Interviewer: The target is a histidine-containing phosphotransfer protein from rosids, possibly one domain of it: MATAFKVQLKHLVQSMLDEGILDSQFIQLQALQDASNPNFVAEVITLFCNEAQRIINDLEIYIGQQDVDFSKMDANVHQLKGSSSSIGARRVTLACADLREASDERNKDRCRQVLIRINQEYATLKVKFQNLLQLENTISAIENNHHQFLDGRYSTMANMHQL

The starting design is a 65-residue minibinder: MDLKEKIRKIVKIAKNMTSDEAYDELKEIVKNNSEEDAKIIINYLRILFPAEVDKFEKELEKQLQ

Modelled complex:
Amino acid sequence: MATAFKVQLKHLVQSMLDEGILDSQFIQLQALQDASNPNFVAEVITLFCNEAQRIINDLEIYIGQQDVDFSKMDANVHQLKGSSSSIGARRVTLACADLREASDERNKDRCRQVLIRINQEYATLKVKFQNLLQLENTISAIENNHHQFLDGRYSTMANMHQL
Amino acid sequence: MDLKEKIRKIVKIAKNMTSDEAYDELKEIVKNNSEEDAKIIINYLRILFPAEVDKFEKELEKQLQ
């Protein structure tokens, strides 16, 4: 039962690696999860998405102001670049590097273009992470209720609304 | 406690940390671990506290000059 969902999870992660959405740093994150800490990946993804969304919201505010504060833009995108790199979010990391360059040049139009790209790459990543979390929660529910497995019903829906 | 367990612990407790607590934890990580292990543990704290890690690493670089 859980084996089929683990295969689906492996295929999802591999497709994200093949598309360059993730890099090998994410595999290192997965290696930290085991039976003694079965929700580790889901917890880290959730916390990253909350922090990333907050930073992106701030970047949208800064770029929308008449006088763009490029120092605040650079500080925020540097933070997002660091966070995304640490979990292996490769495309977001690369887009953040480009926004830092545009911000250093004080090129407002370029900053807007790259911020649109950051939003697109983050939106793609977030959808894939939501699918990954659904699989992780399903696997965890099966393994947590192993001796009650014959019922076949799982209560994973409550965890999905947190993203 | 091995490195794997240290990383799991730091991510677990970080969910309830303030920025000041995270900065203090960075100091403890460096104090209680090898340079090699500290860099690895800090990388996972960076996921949740990127601003604090950035500030800490810059301060650490100044001290090593």

Where do they meet?

Designer: On a mostly helical surface of the target. Binder helix 1 lies against the target's Leu32, Asp34 and Phe40, helix 3 against its Leu47, Phe48 and Ser86, and helix 4 against its His78 and Gln79. All structures and binding outcomes here are computed predictions, not measurements.

Interviewer: Each round mutates the best design so far. What does p.Arg46Pro do to complex formation?

Designer: It is predicted to be disfavoured. In helix 3, proline keeps arginine's contact with the target's Gly82 and adds Ser83, but the binder's Arg8 loses its salt bridge to the target's Asp34. Proline lacks a backbone NH and may distort the helix.

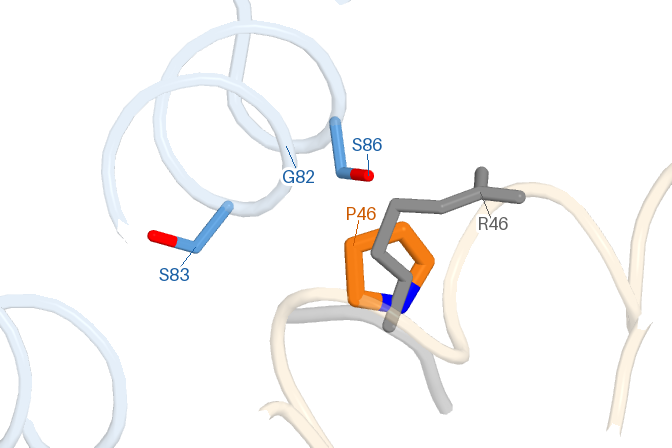
The p.Arg46Pro site with target Gly82, Ser83 and Ser86, showing the old side chain in gray, the new in orange and target residues in blue. Only one of the repeated predictions is pictured each time, with dashes for its possible hydrogen bonds; only those that persist from model to model count as bonds in the text.

Interviewer: Does the binder attach better after p.Asn43Lys?

Designer: Yes, far better in the prediction, so this mutation carries forward. Asn43 in helix 3 hydrogen-bonds only to the target's Ser86. Lysine gives up the side-chain bond but keeps the backbone bond and packing, and reaches the target's Gln25 and Gln28. Its long chain and terminal amine seem well suited to donating hydrogen bonds to those amides.

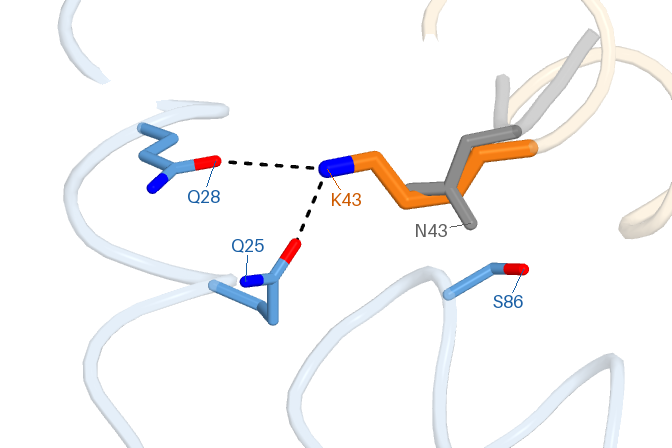
The p.Asn43Lys site with target Gln25, Gln28 and Ser86.

Interviewer: Might p.Arg8Lys with p.Lys12Val bind more poorly?

Designer: No, predicted binding is similar, and neither is kept. In helix 1, Lys8 preserves the salt bridge to the target's Asp34, trading a hydrogen bond to its Leu32 backbone for one to Ser36. Position 12 only grazes the target with either side chain.

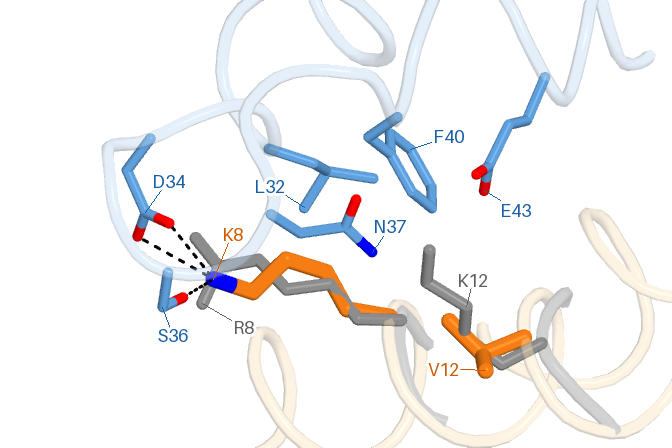
The p.Arg8Lys and p.Lys12Val sites with target Leu32, Asp34, Ser36 and Asn37.

Interviewer: Is p.Ile47Asn a gain, a loss or neutral?

Designer: A predicted loss. Ile47 in helix 3 rests on the target's Phe48 and Ser86. Asparagine finds the target's Leu29 and Val44 and hydrogen-bonds to its backbone at Ser86 and Ile87, but leaves Phe48. A polar amide probably fills this greasy spot poorly.

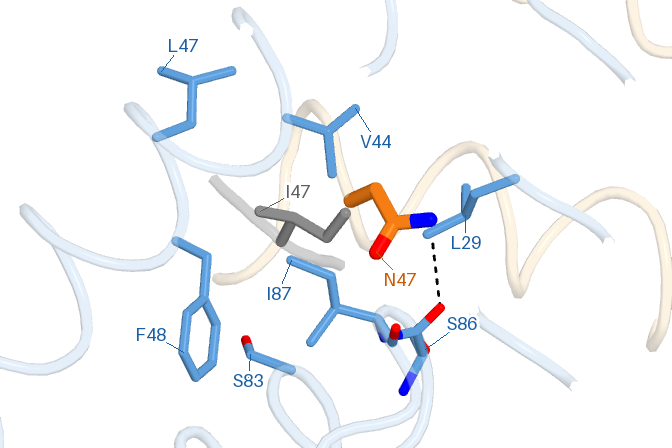
The p.Ile47Asn site with target Leu29, Val44, Phe48, Ser86 and Ile87.

Interviewer: What is the effect of p.Asp54Tyr?

Designer: Positive, as modelled, and it joins the best design so far. Asp54 in helix 4 hydrogen-bonds to the target's His78. Tyrosine instead lies against the target's Ala75, His78 and Gln79, and the broad ring plausibly buries enough surface to outweigh the lost bond.

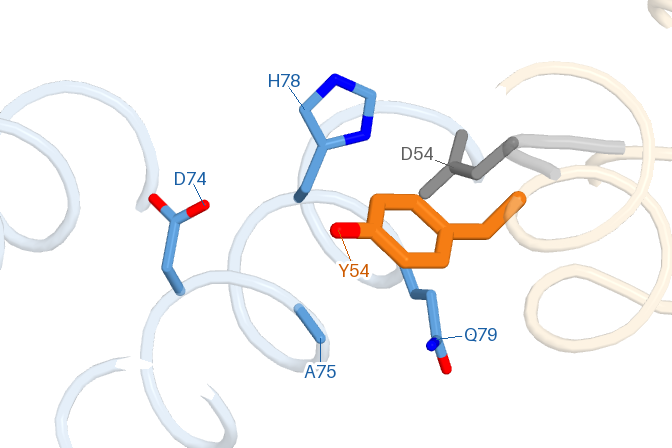
The p.Asp54Tyr site with target Ala75, His78 and Gln79.

Interviewer: Does p.Ile7Met with p.Arg46Tyr outperform that design?

Designer: No, it is predicted to underperform. In helix 1, methionine keeps isoleucine's contact with the target's Leu32 but loses Phe40. Tyr46, like arginine, meets only the target's Gly82. Packing along helix 1 thins, though either mutation could be responsible.

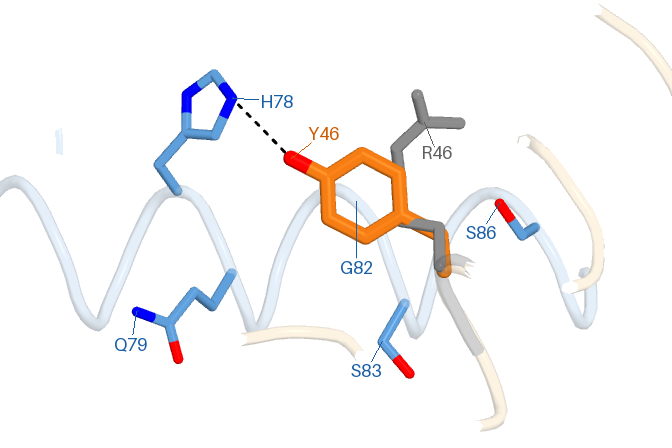
The p.Arg46Tyr site with target Gly82 and nearby Gln79 and Ser83.

Interviewer: How does p.Lys12Ile affect complex formation?

Designer: It is predicted to be unaffected. Lysine brushes the target's Asn37 and Glu43, and isoleucine only Asn37. This position seems too peripheral for its chemistry to matter much.

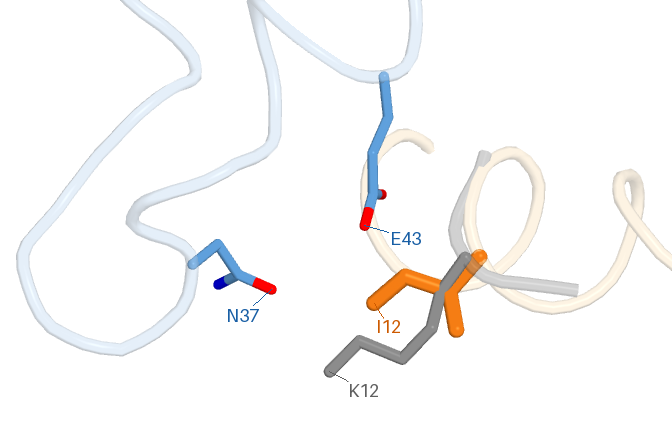
The p.Lys12Ile site with target Asn37 and Glu43.

Interviewer: Is attachment better after p.Val11Ile?

Designer: No, it is modelled about as before. Val11 in helix 1 touches the target's Phe40 and Val44, while isoleucine holds only Phe40. The extra carbon seems tolerated but finds nothing new to cover.

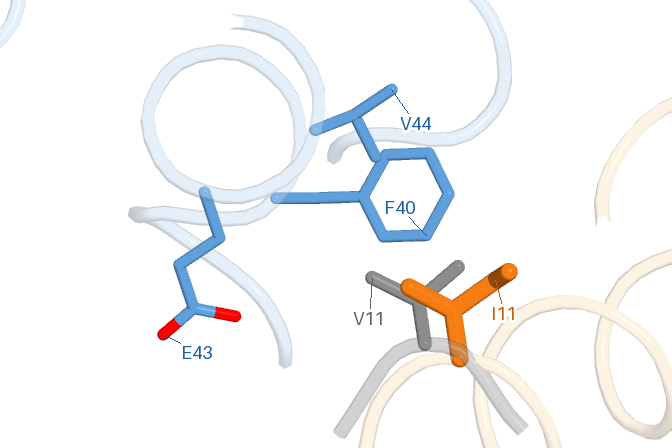
The p.Val11Ile site with target Phe40, Glu43 and Val44.

Interviewer: Should we expect poorer binding from p.Leu48His with p.Ala51Asn?

Designer: Yes, much poorer binding is expected. His48 in helix 3 still meets the target's Leu47, and position 51 in helix 4 remains marginal. However, the binder shifts, and helix 1 loses contacts with the target's Leu32 and Phe40. A polar ring against leucine may be a poor match, but the two mutations cannot be separated.

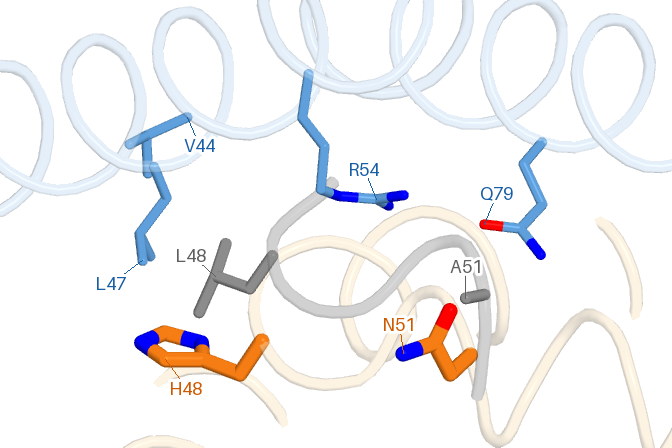
The p.Leu48His and p.Ala51Asn sites with target Leu47, Arg54 and Gln79.

Interviewer: How would you label p.Ile47Leu?

Designer: A large predicted loss. Ile47 now nestles among the target's Val44, Phe48, Ser86 and Ile87, with a backbone hydrogen bond to Ser83. Leucine retains only Phe48 and Ser86. The two are equally large and similarly greasy, so where the side chain branches apparently matters.

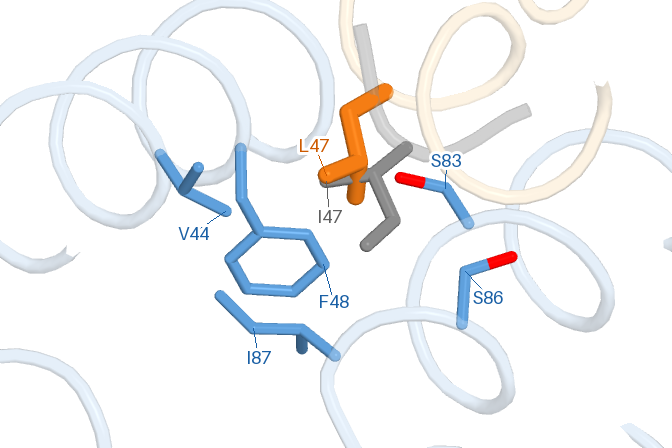
The p.Ile47Leu site with target Val44, Phe48, Ser83, Ser86 and Ile87.

Interviewer: And the effect of p.Ile47Val?

Designer: Negative, in the prediction. Valine branches like isoleucine but is a carbon shorter, and keeps only the target's Phe48. With the asparagine and leucine results, this suggests the pocket needs isoleucine's length, shape and nonpolar character together.

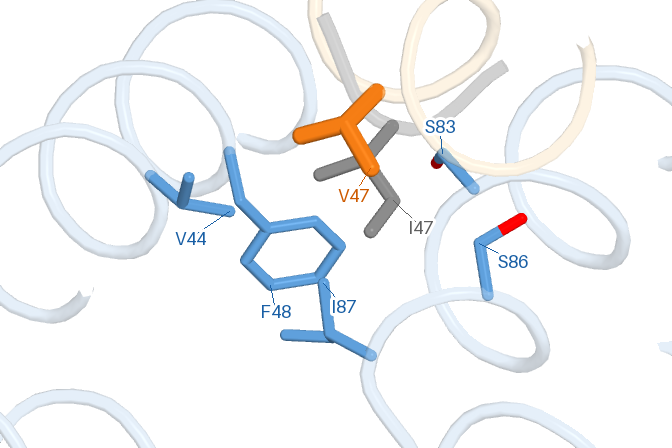
The p.Ile47Val site with target Val44, Phe48, Ser86 and Ile87.

Interviewer: Does p.Arg8Lys alone beat the best design so far?

Designer: No, predicted performance is on par. Lysine again keeps the target's Asp34 and Phe40 and exchanges the Leu32 backbone bond for one to Ser36. The binder's Lys4 also pairs with that aspartate. Arginine's branched head appears dispensable.

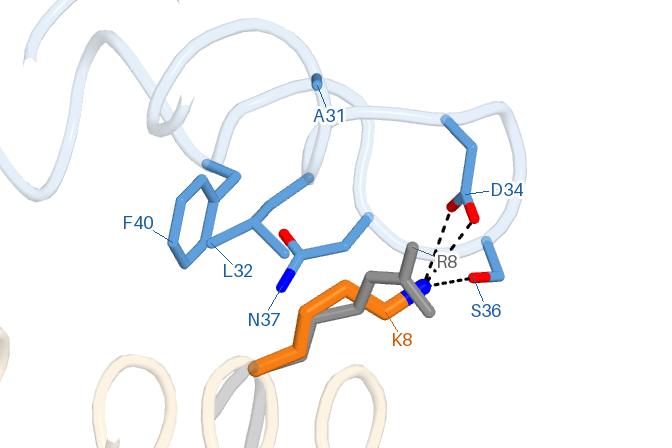
The p.Arg8Lys site with target Leu32, Asp34, Ser36 and Phe40.

Interviewer: What does p.Arg8Met mean for complex formation?

Designer: No change is predicted. Methionine gives up arginine's salt bridge and hydrogen bond but lies against the target's Leu32, Asn37 and Phe40. The binder's Lys4 takes up the target's Asp34, which may compensate for the missing charge.

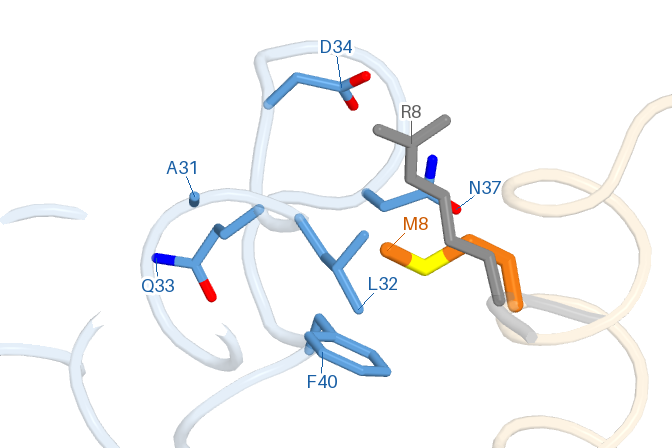
The p.Arg8Met site with target Leu32, Asp34, Asn37 and Phe40.

Interviewer: Does the binder attach better with p.Ala22Val and p.Glu25Leu?

Designer: Yes, it is predicted to, and both carry forward. These helix 2 positions make no lasting contact with the target before or after. The binder's Arg8 gains packing on the target's Leu32, while helix 1 loses some on Phe40 and Val44. The contacts don't explain the gain. Better packing within the binder is possible, but neither mutation can be credited alone.

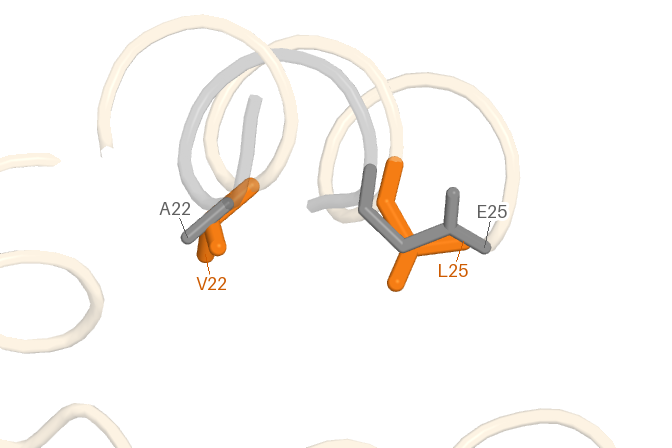
The p.Ala22Val and p.Glu25Leu sites, with no target residue close enough to be drawn.

Interviewer: Might p.Leu48Ile weaken binding?

Designer: No, the prediction is similar. Both side chains rest on the target's Leu47. This hydrophobic contact seems less particular about shape than the pocket around the binder's Ile47.

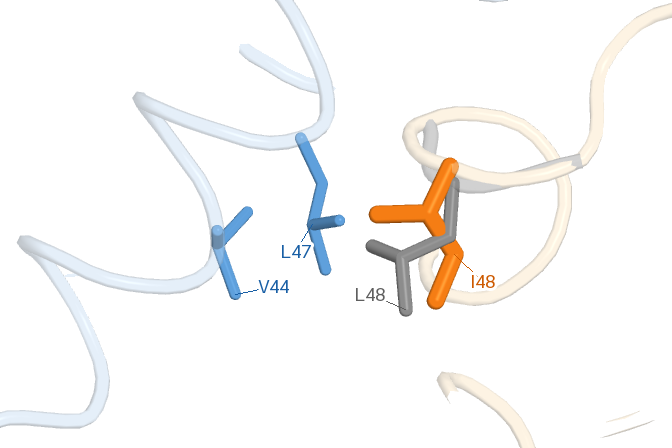
The p.Leu48Ile site with target Val44 and Leu47.

Interviewer: Gain, loss or neutral for p.Lys4Arg with p.Tyr44Asn?

Designer: A heavy predicted loss. Tyr44 in helix 3 covers the target's Leu29 and Leu32, whereas asparagine only hydrogen-bonds to its Gln25. In helix 1, position 4 moves from the target's Leu32 to Ala31. Uncovering those leucines is a likely cost, and both mutations may contribute.

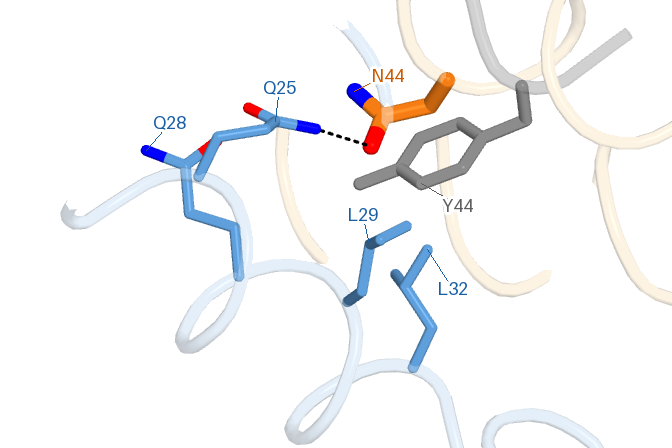
The p.Tyr44Asn site with target Gln25, Leu29 and Leu32.

Interviewer: What does p.Arg8Gln do?

Designer: Neutral is the prediction. Glutamine keeps the hydrogen bond to the target's Leu32 backbone and replaces the salt bridge with hydrogen bonds to Asp34 and Asn37. The binder's Lys4 again pairs with the aspartate, so position 8 apparently need not be charged.

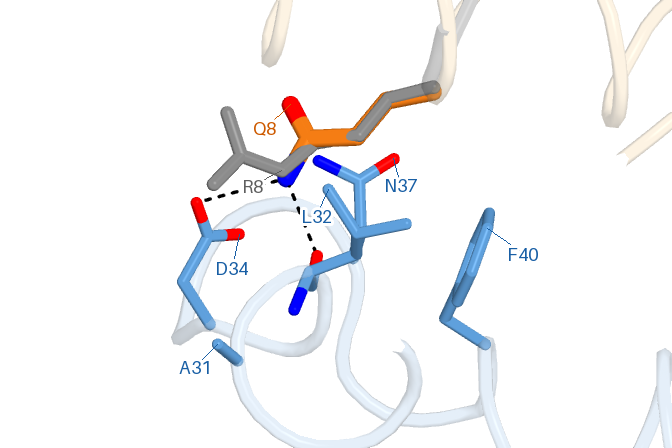
The p.Arg8Gln site with target Leu32, Asp34 and Asn37.

Interviewer: Does p.Pro50Val outperform the best design so far?

Designer: No, it is predicted to fall far short. Pro50 in helix 4 fits against the target's Glu51, Ile55, Gln79 and Ser83. Valine loses Ile55 and the binder shifts, separating its Lys43 from the target's Gln28 and its Ile47 from Phe48. Proline's rigid ring may set the backbone geometry that keeps these residues in place.

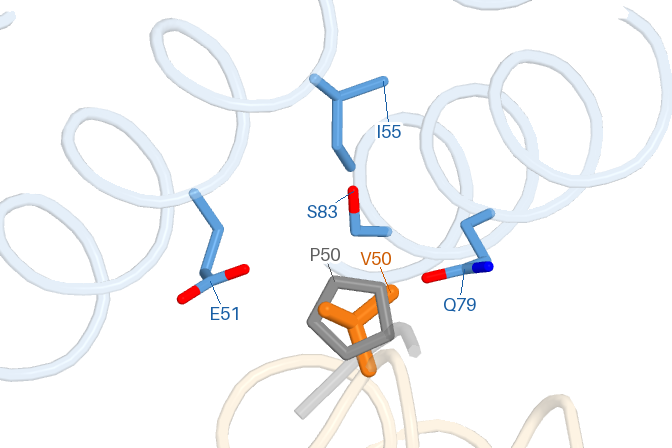
The p.Pro50Val site with target Glu51, Ile55, Gln79 and Ser83.

Interviewer: Which design is best overall?

Designer: The one carrying p.Ala22Val, p.Glu25Leu, p.Asn43Lys and p.Asp54Tyr. It has a confidently modelled interface and is predicted to bind far better than the start: MDLKEKIRKIVKIAKNMTSDEVYDLLKEIVKNNSEEDAKIIIKYLRILFPAEVYKFEKELEKQLQ

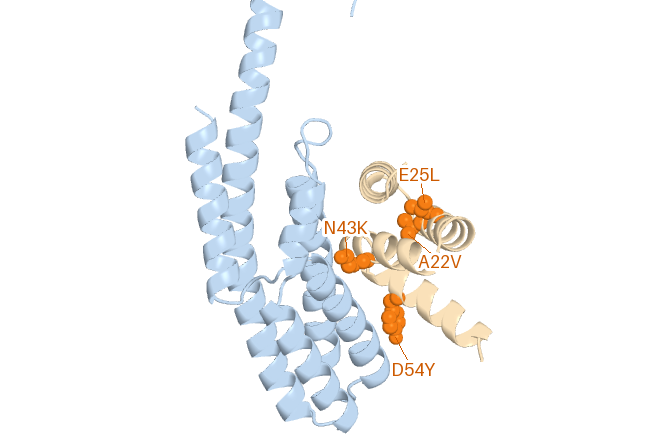
The final complex, with the target in pale blue, the binder in pale orange and side chains that differ from the start as orange spheres.

Interviewer: What does this target want from a binder?

Designer: The predictions favour an interface carried by binder helices 3 and 4. That means lysine at 43 to reach the target's Gln25 and Gln28, isoleucine at 47 for the pocket by its Phe48, proline at 50 against its Ile55, and tyrosine at 54 over its Ala75, His78 and Gln79. Tyrosine at 44 and leucine or isoleucine at 48 suit the target's leucines, though the evidence against polar replacements comes from paired mutations.

Helix 1 is more forgiving: position 8 accepts several long side chains, 11 takes valine or isoleucine, and 12 matters little. Away from the target, Val22 and Leu25 are favoured as a pair. The predictions argue against proline at 46, replacing Pro50, and even conservative changes to Ile47.